Mutating a minibinder against a pyridoxamine 5'-phosphate oxidase family protein

The starting design is a helical minibinder of 91 residues, modelled against a pyridoxamine 5'-phosphate oxidase family protein from Paenibacillaceae. Every structure and binding effect here is computed, not measured.

Target sequence: MLTGAVRTAMEGVFPVNIVTCSCEGIPNSTLLSQVWYVDERHIALSDQYLNKTRVNLMGNPNALLRIYGEDLRTFDLRIEYLRTETSGEVFKQMALKLEAIASYMGMLDRFVLRGADIYKVLEVRERTHYWKREEEE

Starting design: GPNEEAMEAALDLIEHAREVAELVAEARKVYRELRKEFGDLGTVQLLREFAKNKDDPRVREFRELMRELFRIMAETSDGDNNPAFRAALRQ

The two are predicted to dock like this:
């Protein structure tokens, strides 16, 4: 499921977009700093400052994730929140990468990782054609 | 639906989605060139080399693209308020 270009896009350097909903169906959209491949059916997303997204996930674990790849390639994932890790290898490596990002941006001590949110991936769809690129002209 | 503010926020991010996709595509091109320039390093080590080489024109280009993406992230993350994060990006 998580293979090829979509897996390559999960190096955790470039932001991604998550959309969550309350139990009443009220959506919230947030960009996140990192997405990580965990295994063929699981990913980890960074939590630096989530508030409404956290509330939504606690009541409704379903979310949509948009990953931006090379050459405008775009992947939408249907995902299900499972748990948050605040220790262990995924969290530690995610924190190290965030610190490295902050360093070259001149923002040390401004980026703090609250947790690594683990999700099950239910479906992957490529949505590149929605941009109506040259291939449609 | 009945929640006009939430619907407008979702639509606003959808309208910016092409801008984000274009910025990420450009940043990935520059990143690929920097990876060639700095050699076969792991990602954390590579990013640390960028911090040591702030005067390199490609490093500066990558930094500016990523700062723009993070500025968009801070301004469009509706309902997930982080005033300190937004203030940091205005430097």
């Amino acid at each position: 499921m998580l293979t090829g270009a979509v897996r390559t896009a999960m190096e955790g350097v470039f932001p991604v977009n998550i959309v969550t909903c309350s139990c009443e169906g009220i959506p919230n959209s947030t960009l996140l700093s990192q997405v990580w491949y965990v295994d063929e059916r699981h990913i980890a997303l960074s939590d630096q400052y989530l508030n409404k997204t956290r509330v939504n996930l606690m009541g409704n674990p379903n979310a949509l994730l948009r990953i931006y790849g090379e050459d405008l390639r775009t992947f939408d994932l249907r995902i299900e929140y499972l748990r948050t890790e605040t220790s262990g290898e995924v969290f530690k490596q995610m924190a190290l990468k965030l610190e490295a990002i902050a360093s070259y941006m001149g923002m040390l001590d401004r980026f703090v990782l609250r947790g690594a949110d683990i999700y099950k991936v239910l479906e992957v769809r490529e949505r590149t054609h929605y941009w109506k690129r040259e291939e449609e002209e | 639906g009945p929640n006009e503010e939430a619907m407008e926020a979702a639509l606003d991010l959808i309208e910016h989605a092409r801008e984000v996709a274009e910025l990420v595509a450009e940043a990935r091109k520059v990143y690929r060139e920097l990876r060639k320039e700095f050699g076969d390093l792991g990602t954390v080590q590579l990013l640390r080399e960028f911090a040591k080489n702030k005067d390199d024109p490609r490093v500066r280009e990558f930094r500016e693209l990523m700062r723009e993406l993070f500025r968009i992230m801070a301004e469009t993350s509706d309902g997930d308020n982080n005033p300190a994060f937004r203030a940091a990006l205005r430097q």

The binder's second helix lies across target Phe14 and Tyr68. Its third and fourth helices gather around target Tyr104, and its fifth reaches target Tyr49, Met107 and Phe111. Each mutant is made from, and compared with, the working design, meaning the best so far. Mutated residues are always the binder's, and the partners they touch are the target's.

Arg28, in the second helix, rests against target Phe14. Is predicted binding preserved in the Arg28 to Lys mutant?

Result: Yes, essentially preserved. Lysine still meets Phe14 and hydrogen bonds to the target backbone at Ala9 and Tyr68, so one long, positive side chain seems to substitute for another. Arg28 stays.

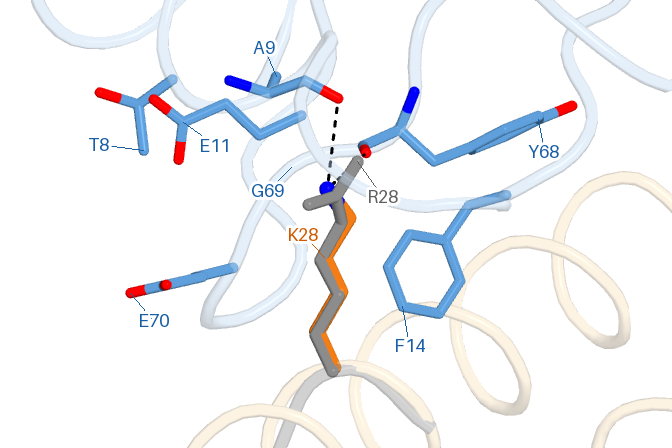
Arg28 to Lys near target Ala9, Phe14 and Tyr68, with the old side chain gray, the new one orange and target residues blue. In every panel, a dashed line is a polar contact in that particular model; the text follows the consensus of the predictions, so the two can differ.

The next mutant combines Val24 to Gln, Arg67 to Lys, Gly79 to Ala and Phe85 to Gln. Val24 touches target Tyr68, Arg67 hydrogen bonds to the Met105 backbone, Gly79 has no lasting partner, and Phe85 contacts Tyr49 and Phe111. Does this improve predicted binding?

Result: No, it is a regression and is dropped. Gln24 adds a hydrogen bond to the Pro15 backbone, but Lys67 loses its own and Gln85 leaves Phe111. Putting a polar group against an aromatic patch may be costly, though no mutation is isolated.

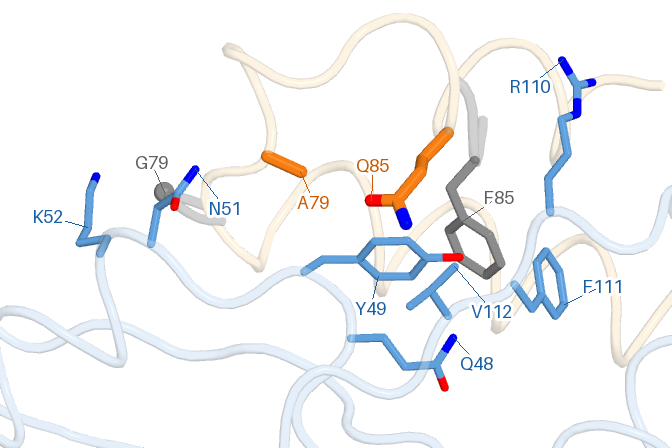
Phe85 to Gln and Gly79 to Ala, with target Tyr49, Asn51 and Phe111.

Asp80 sits in a loop with no stable hold on the target. Would Asp80 to His make the binder better?

Result: Probably not; predicted binding looks unchanged. Histidine finds no partner either, and Asp80 remains.

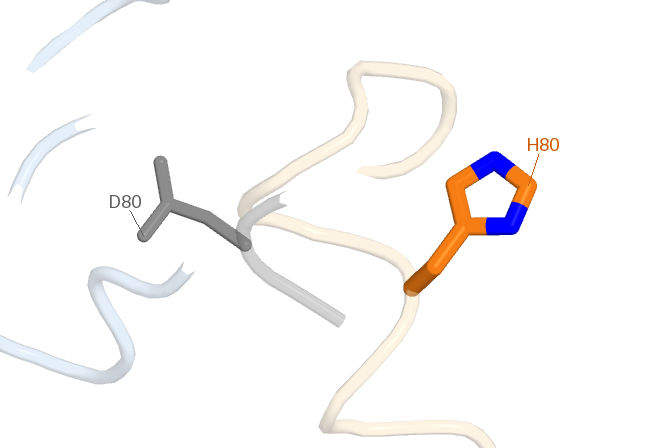
Asp80 to His, with the old binder overlaid on the new pose and no target residue near enough to draw.

Phe62, in the fourth helix, contacts target Phe14 and Tyr104. Is the Phe62 to Leu mutant predicted to bind more strongly or more weakly?

Result: More strongly, and it becomes the working design. Leucine keeps Tyr104 but leaves Phe14 in this model, while the binder's first helix meets target Val19, Thr20 and Cys21. A smaller hydrophobic side chain may let the helices settle better. However, Lys28 produced the same first-helix contacts without benefit, so they do not explain the gain alone.

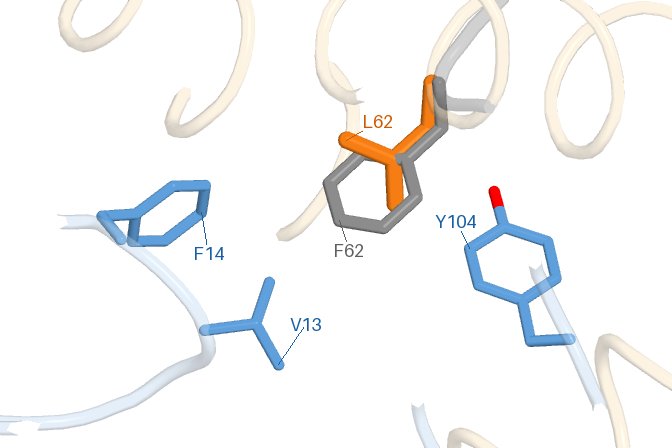
Phe62 to Leu beside target Val13, Phe14 and Tyr104.

Arg28 now hydrogen bonds to the target backbone at Ala9, Glu11 and Tyr68, and lies along Phe14, Gly69 and Glu70. Arg28 to Trp: keep or toss, going by predicted binding?

Result: Either, since the prediction is about equal; Arg28 is retained. Tryptophan gives up the hydrogen bonds but spreads over Thr8, Glu11 and Gly12, and that broad contact may compensate.

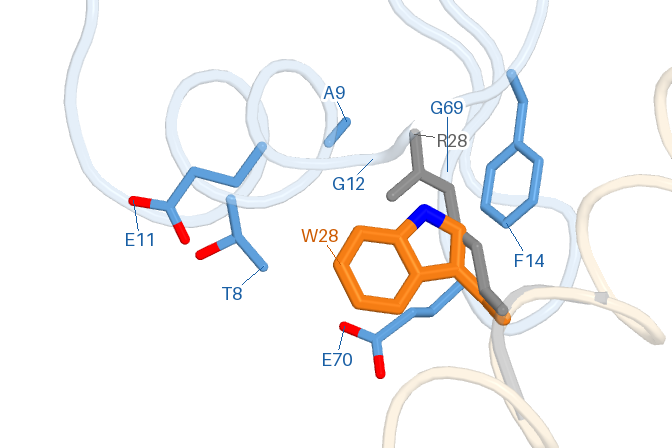
Arg28 to Trp among target Thr8, Glu11, Gly12 and Phe14.

Ala6 touches target Pro27, Phe50 and Val59 flank Tyr104, and Asp80 now hydrogen bonds to Asn28, Thr30, Thr53 and nearby backbone. Is predicted binding preserved with Ala6 to Val, Phe50 to Ile, Val59 to Ile and Asp80 to Leu together?

Result: No, it is reduced, and the mutant is discarded. Val6, Ile50 and Ile59 keep their partners, whereas Leu80 cannot form those hydrogen bonds and only grazes Gln48. That loss is conspicuous, but the cause could lie with any of the mutations.

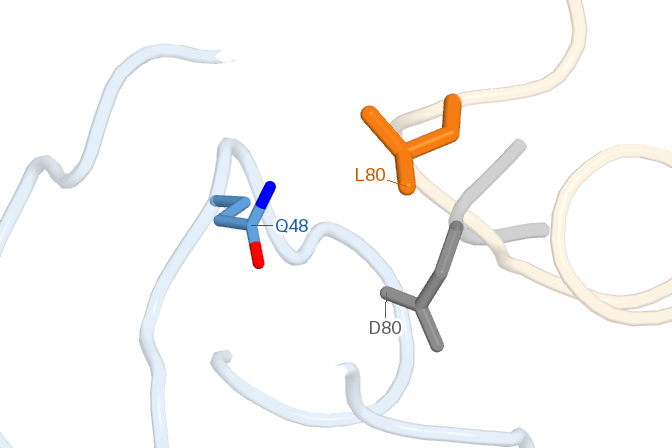
Asp80 to Leu near target Gln48, with the old binder overlaid on the new pose.

Ala25, in the second helix, meets target Leu72. Does Ala25 to Ser improve predicted binding?

Result: No; it is neither better nor worse, so Ala25 stays. The hydroxyl bonds to the backbone of Asp71 and Leu72, perhaps merely replacing bonds to water.

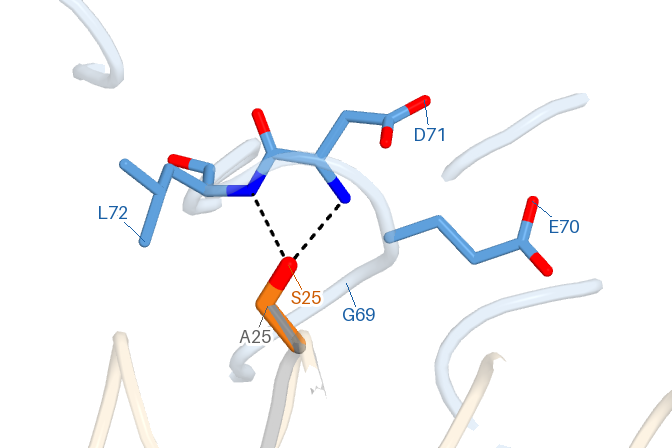
Ala25 to Ser beside target Asp71 and Leu72.

Ala17 lightly brushes target Arg66, Tyr68 and Trp131. Val24 touches Phe14 and Tyr68, Ala27 touches Phe14, and Arg63 hydrogen bonds to the backbone of Tyr104 and Met105. Would Ala17 to Asp, Val24 to Thr, Ala27 to Gly and Arg63 to Lys make the binder better?

Result: Probably, yes. Predicted binding improves, and all four enter the working design. Asp17 forms a salt bridge with Arg66 and hydrogen bonds to Tyr68 and His129. Thr24 keeps valine's partners, Gly27 nearly loses Phe14, and Lys63 stays against Tyr104 and Met105 without arginine's bonds to their backbone. A carboxylate suiting a basic, polar patch is a plausible explanation, though Asp17 is not tested alone.

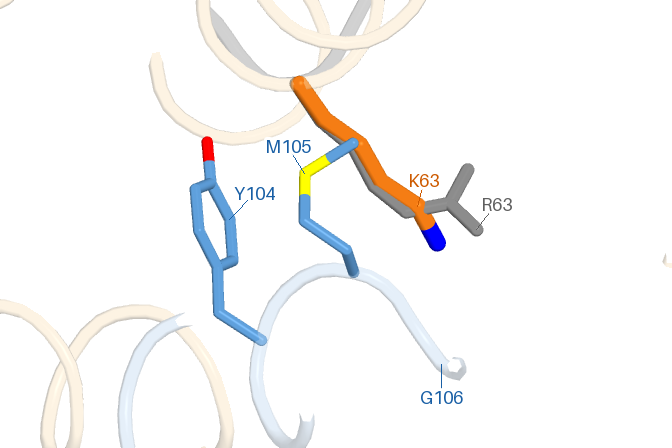
Arg63 to Lys beside target Tyr104, Met105 and Gly106.

His16, in a loop, has no regular target partner. Is predicted binding stronger or weaker with His16 to Phe?

Result: Neither; about equal. The new ring is no more engaged than the old, and His16 stays.

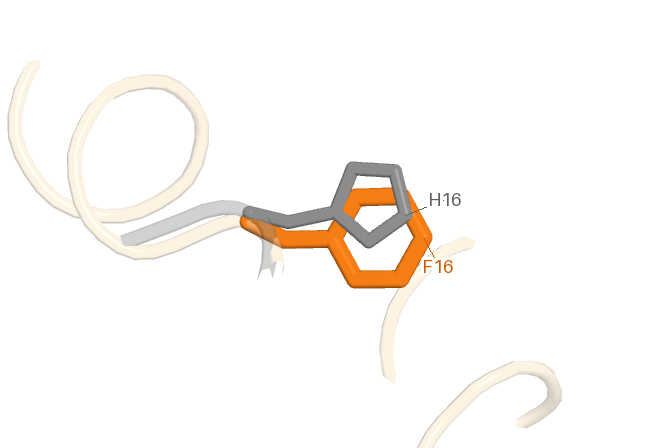
His16 to Phe, with no target residue near enough to draw.

Asn3 touches target Cys21, Arg28 holds its backbone bonds beside Phe14, Asp80 hydrogen bonds along Asn51 to Thr53, and Phe85 meets Phe111. Asn3 to Ser, Arg28 to Trp, Asp80 to Tyr and Phe85 to Leu: keep or toss?

Result: Either; predicted binding is about the same, and the working design stands. Ser3 and Leu85 keep their partners, and Trp28 again covers a broad surface. Tyr80 disengages, which suggests that losing Asp80's bonds need not be costly and may not explain the earlier decline with Leu80.

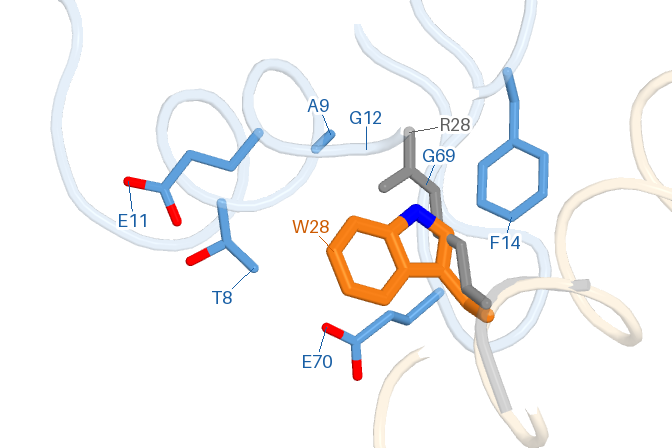
Arg28 to Trp with target Ala9, Gly12, Phe14 and Glu70.

Glu8, in the first helix, touches target Leu64 and forms salt bridges with Arg125 and Arg127. Is predicted binding preserved with Glu8 to Gln?

Result: Yes, essentially. Glutamine keeps Leu64 without the salt bridges, which may be too exposed to water to add much. Glu8 remains.

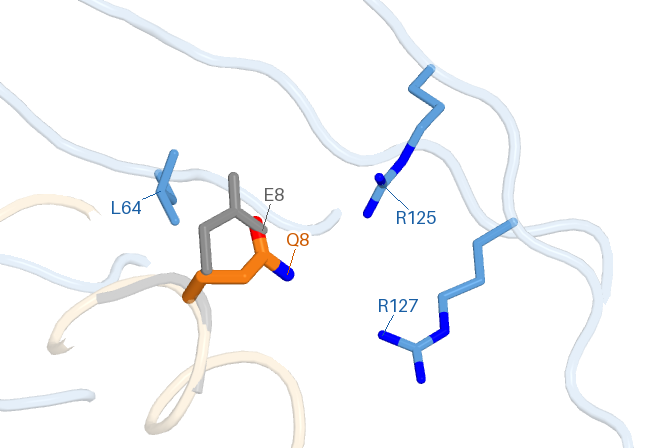
Glu8 to Gln near target Leu64, Arg125 and Arg127.

Ala6 lies against target Pro27. Does Ala6 to Val, on its own, improve predicted binding?

Result: No; it makes little difference and is not adopted. Valine touches the same proline, so it is an unlikely sole cause of the earlier combined mutant's decline.

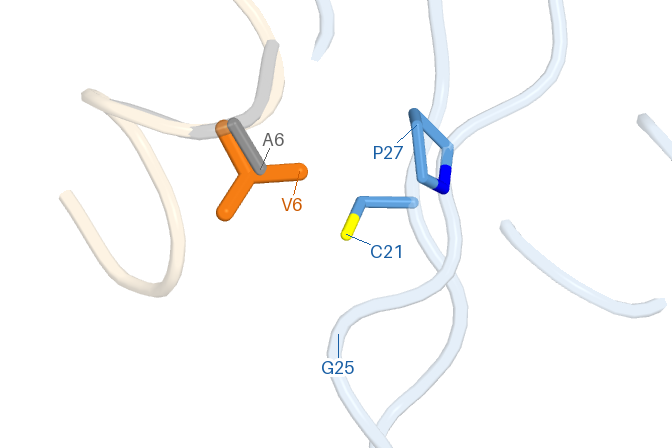
Ala6 to Val beside target Cys21, Gly25 and Pro27.

Glu4 skims target Arg78, Glu8 pairs with Arg125 and Arg127, Arg28 bonds to backbone near Phe14, and Phe50 contacts Tyr104. Would Glu4 to Met, Glu8 to Arg, Arg28 to Lys and Phe50 to Leu make the binder better?

Result: Probably not; predicted binding looks unchanged, and none is kept. Met4 reaches Leu64, while Lys28 and Leu50 largely preserve the old contacts. Arg8 approaches the like charges of Arg78 and Arg125 but pairs with Glu123, possibly offsetting the repulsion.

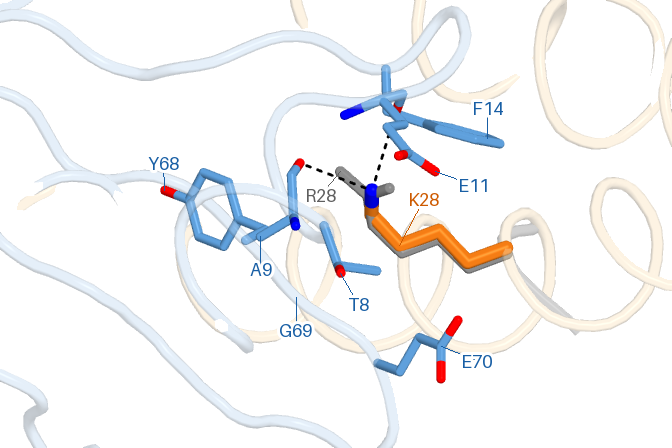
Arg28 to Lys with target Ala9, Glu11, Phe14 and Glu70.

Val59, Leu62 and Lys63 all contact target Tyr104, with the backbones of Val59 and Lys63 hydrogen bonding to it. Glu8 has its arginine partners. Is predicted binding stronger or weaker with Glu8 to Val, Val59 to Thr, Leu62 to Met and Lys63 to Tyr?

Result: Much weaker, and the mutant is dropped. The binder shifts, all three mutated fourth-helix positions leave Tyr104, and binder Asp17 loses Arg66, Tyr68 and His129. Val8 forms no salt bridges, but neither did the harmless Gln8. Disruption around Tyr104 is therefore the likelier cause, though no single mutation can be blamed.

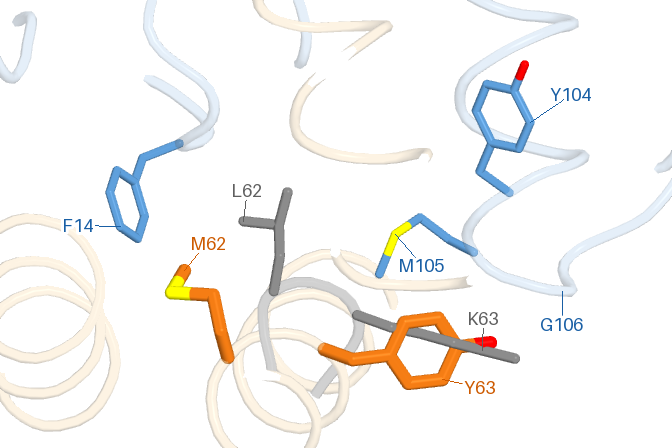
Lys63 to Tyr and Leu62 to Met, with target Phe14, Tyr104 and Met105.

Ser77, in a loop, hydrogen bonds to target Thr30. Ser77 to Gly: keep or toss?

Result: Either, as predicted binding is essentially unaffected; Ser77 stays. Glycine makes only glancing contact from Asn28 to Thr30, so the hydroxyl's bond appears dispensable.

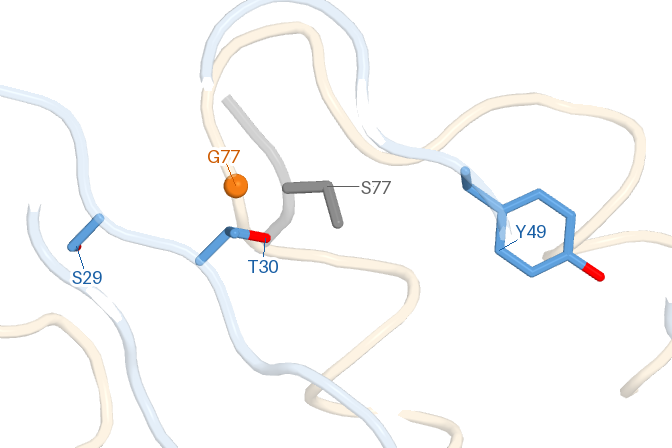
Ser77 to Gly near target Ser29, Thr30 and Tyr49.

Val20, Ala21 and Thr24 surround target Tyr68, also touching Leu31, Trp131 and Phe14 respectively, while Ala84 just reaches Arg110. Is predicted binding preserved with Val20 to Ser, Ala21 to Asn, Thr24 to Tyr and Ala84 to Trp?

Result: No, it is reduced, and none is carried forward. Tyr24 gains Pro15 and Trp84 leans on Arg110, but Ser20 and Asn21 leave Tyr68, and binder Asp17 loses Arg66 and Tyr68. Lost nonpolar cover and crowding by Tyr24 could both contribute.

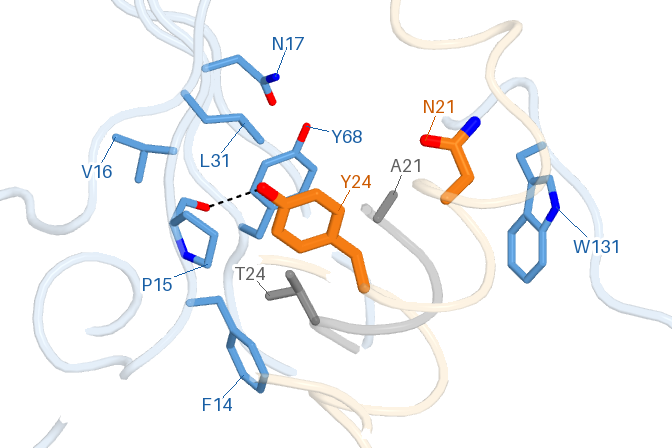
Thr24 to Tyr and Ala21 to Asn, with target Phe14, Pro15, Tyr68 and Trp131.

Ser77 still bonds to target Thr30. Does Ser77 to Met improve predicted binding?

Result: No; it is neither better nor worse, and serine is retained. Methionine trades the bond for contact with Tyr49, further suggesting a tolerant position.

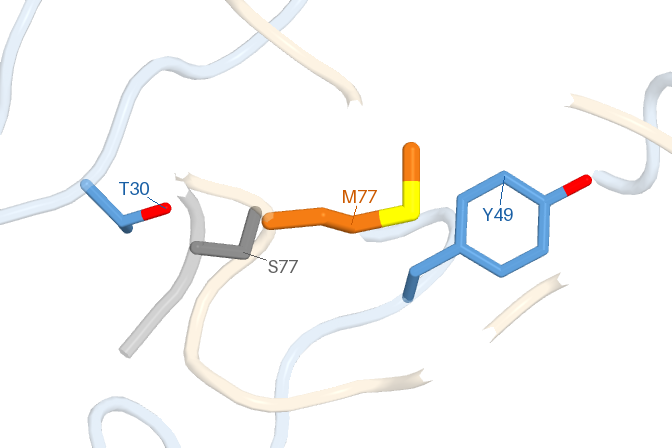
Ser77 to Met with target Thr30 and Tyr49.

Glu4 has only a slight contact with target Arg78. Would Glu4 to Tyr make the binder better?

Result: Probably not; predicted binding looks unchanged, so Glu4 stays. The ring lies against Asn62, Leu64 and Arg78, but small contacts lost elsewhere may cancel any benefit.

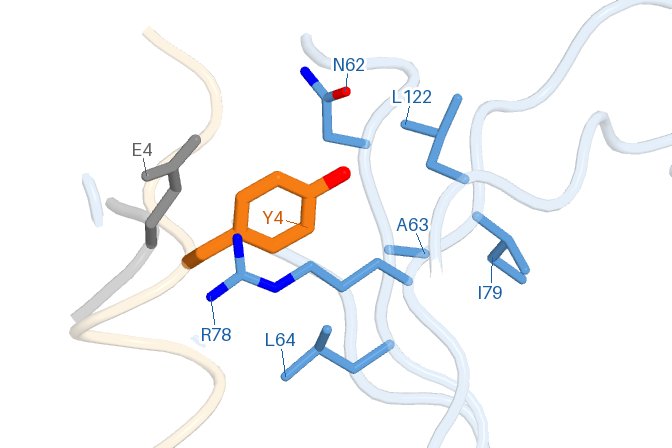
Glu4 to Tyr with target Asn62, Leu64 and Arg78.

The best design overall carries Phe62 to Leu, Ala17 to Asp, Val24 to Thr, Ala27 to Gly and Arg63 to Lys. It is predicted to bind better than the start, with a confidently modelled interface.

Final design: GPNEEAMEAALDLIEHDREVAELTAEGRKVYRELRKEFGDLGTVQLLREFAKNKDDPRVRELKELMRELFRIMAETSDGDNNPAFRAALRQ

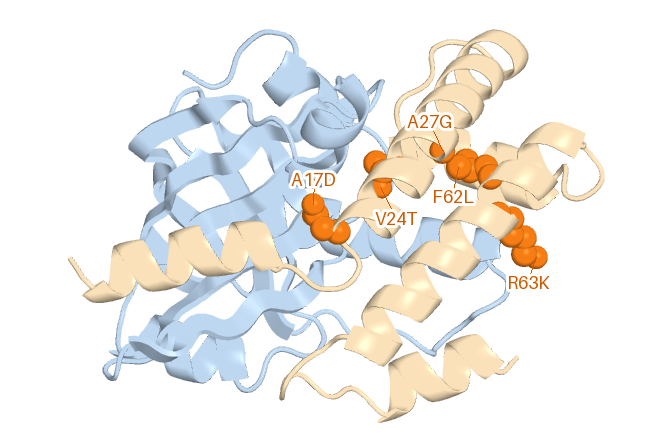
The final complex, with the target pale blue, the binder pale orange and side chains that differ from the start as orange spheres.

The predictions favor a binder that encloses the target's aromatic residues. Around target Tyr104, that means hydrophobic side chains at binder positions 47, 50, 59, 62 and 66, with leucine preferred to phenylalanine at 62, and a long, flexible side chain at 63. Around target Tyr68 and Phe14, they favor compact residues such as binder Val20, Ala21 and Thr24, with Asp17 facing target Arg66 and His129. Binder Phe70 and a hydrophobic residue at 85 cover target Met105, Met107 and Phe111.

Binder positions 4, 6, 8, 16, 25, 28 and 77 tolerate change, and extra contacts there bring no predicted gain. The changes to avoid, judging from combined mutants, are polar replacements for the hydrophobic residues at 20, 59 and 85, bulky rings at 24 or 63, and anything that pulls the binder away from target Tyr104 or Arg66.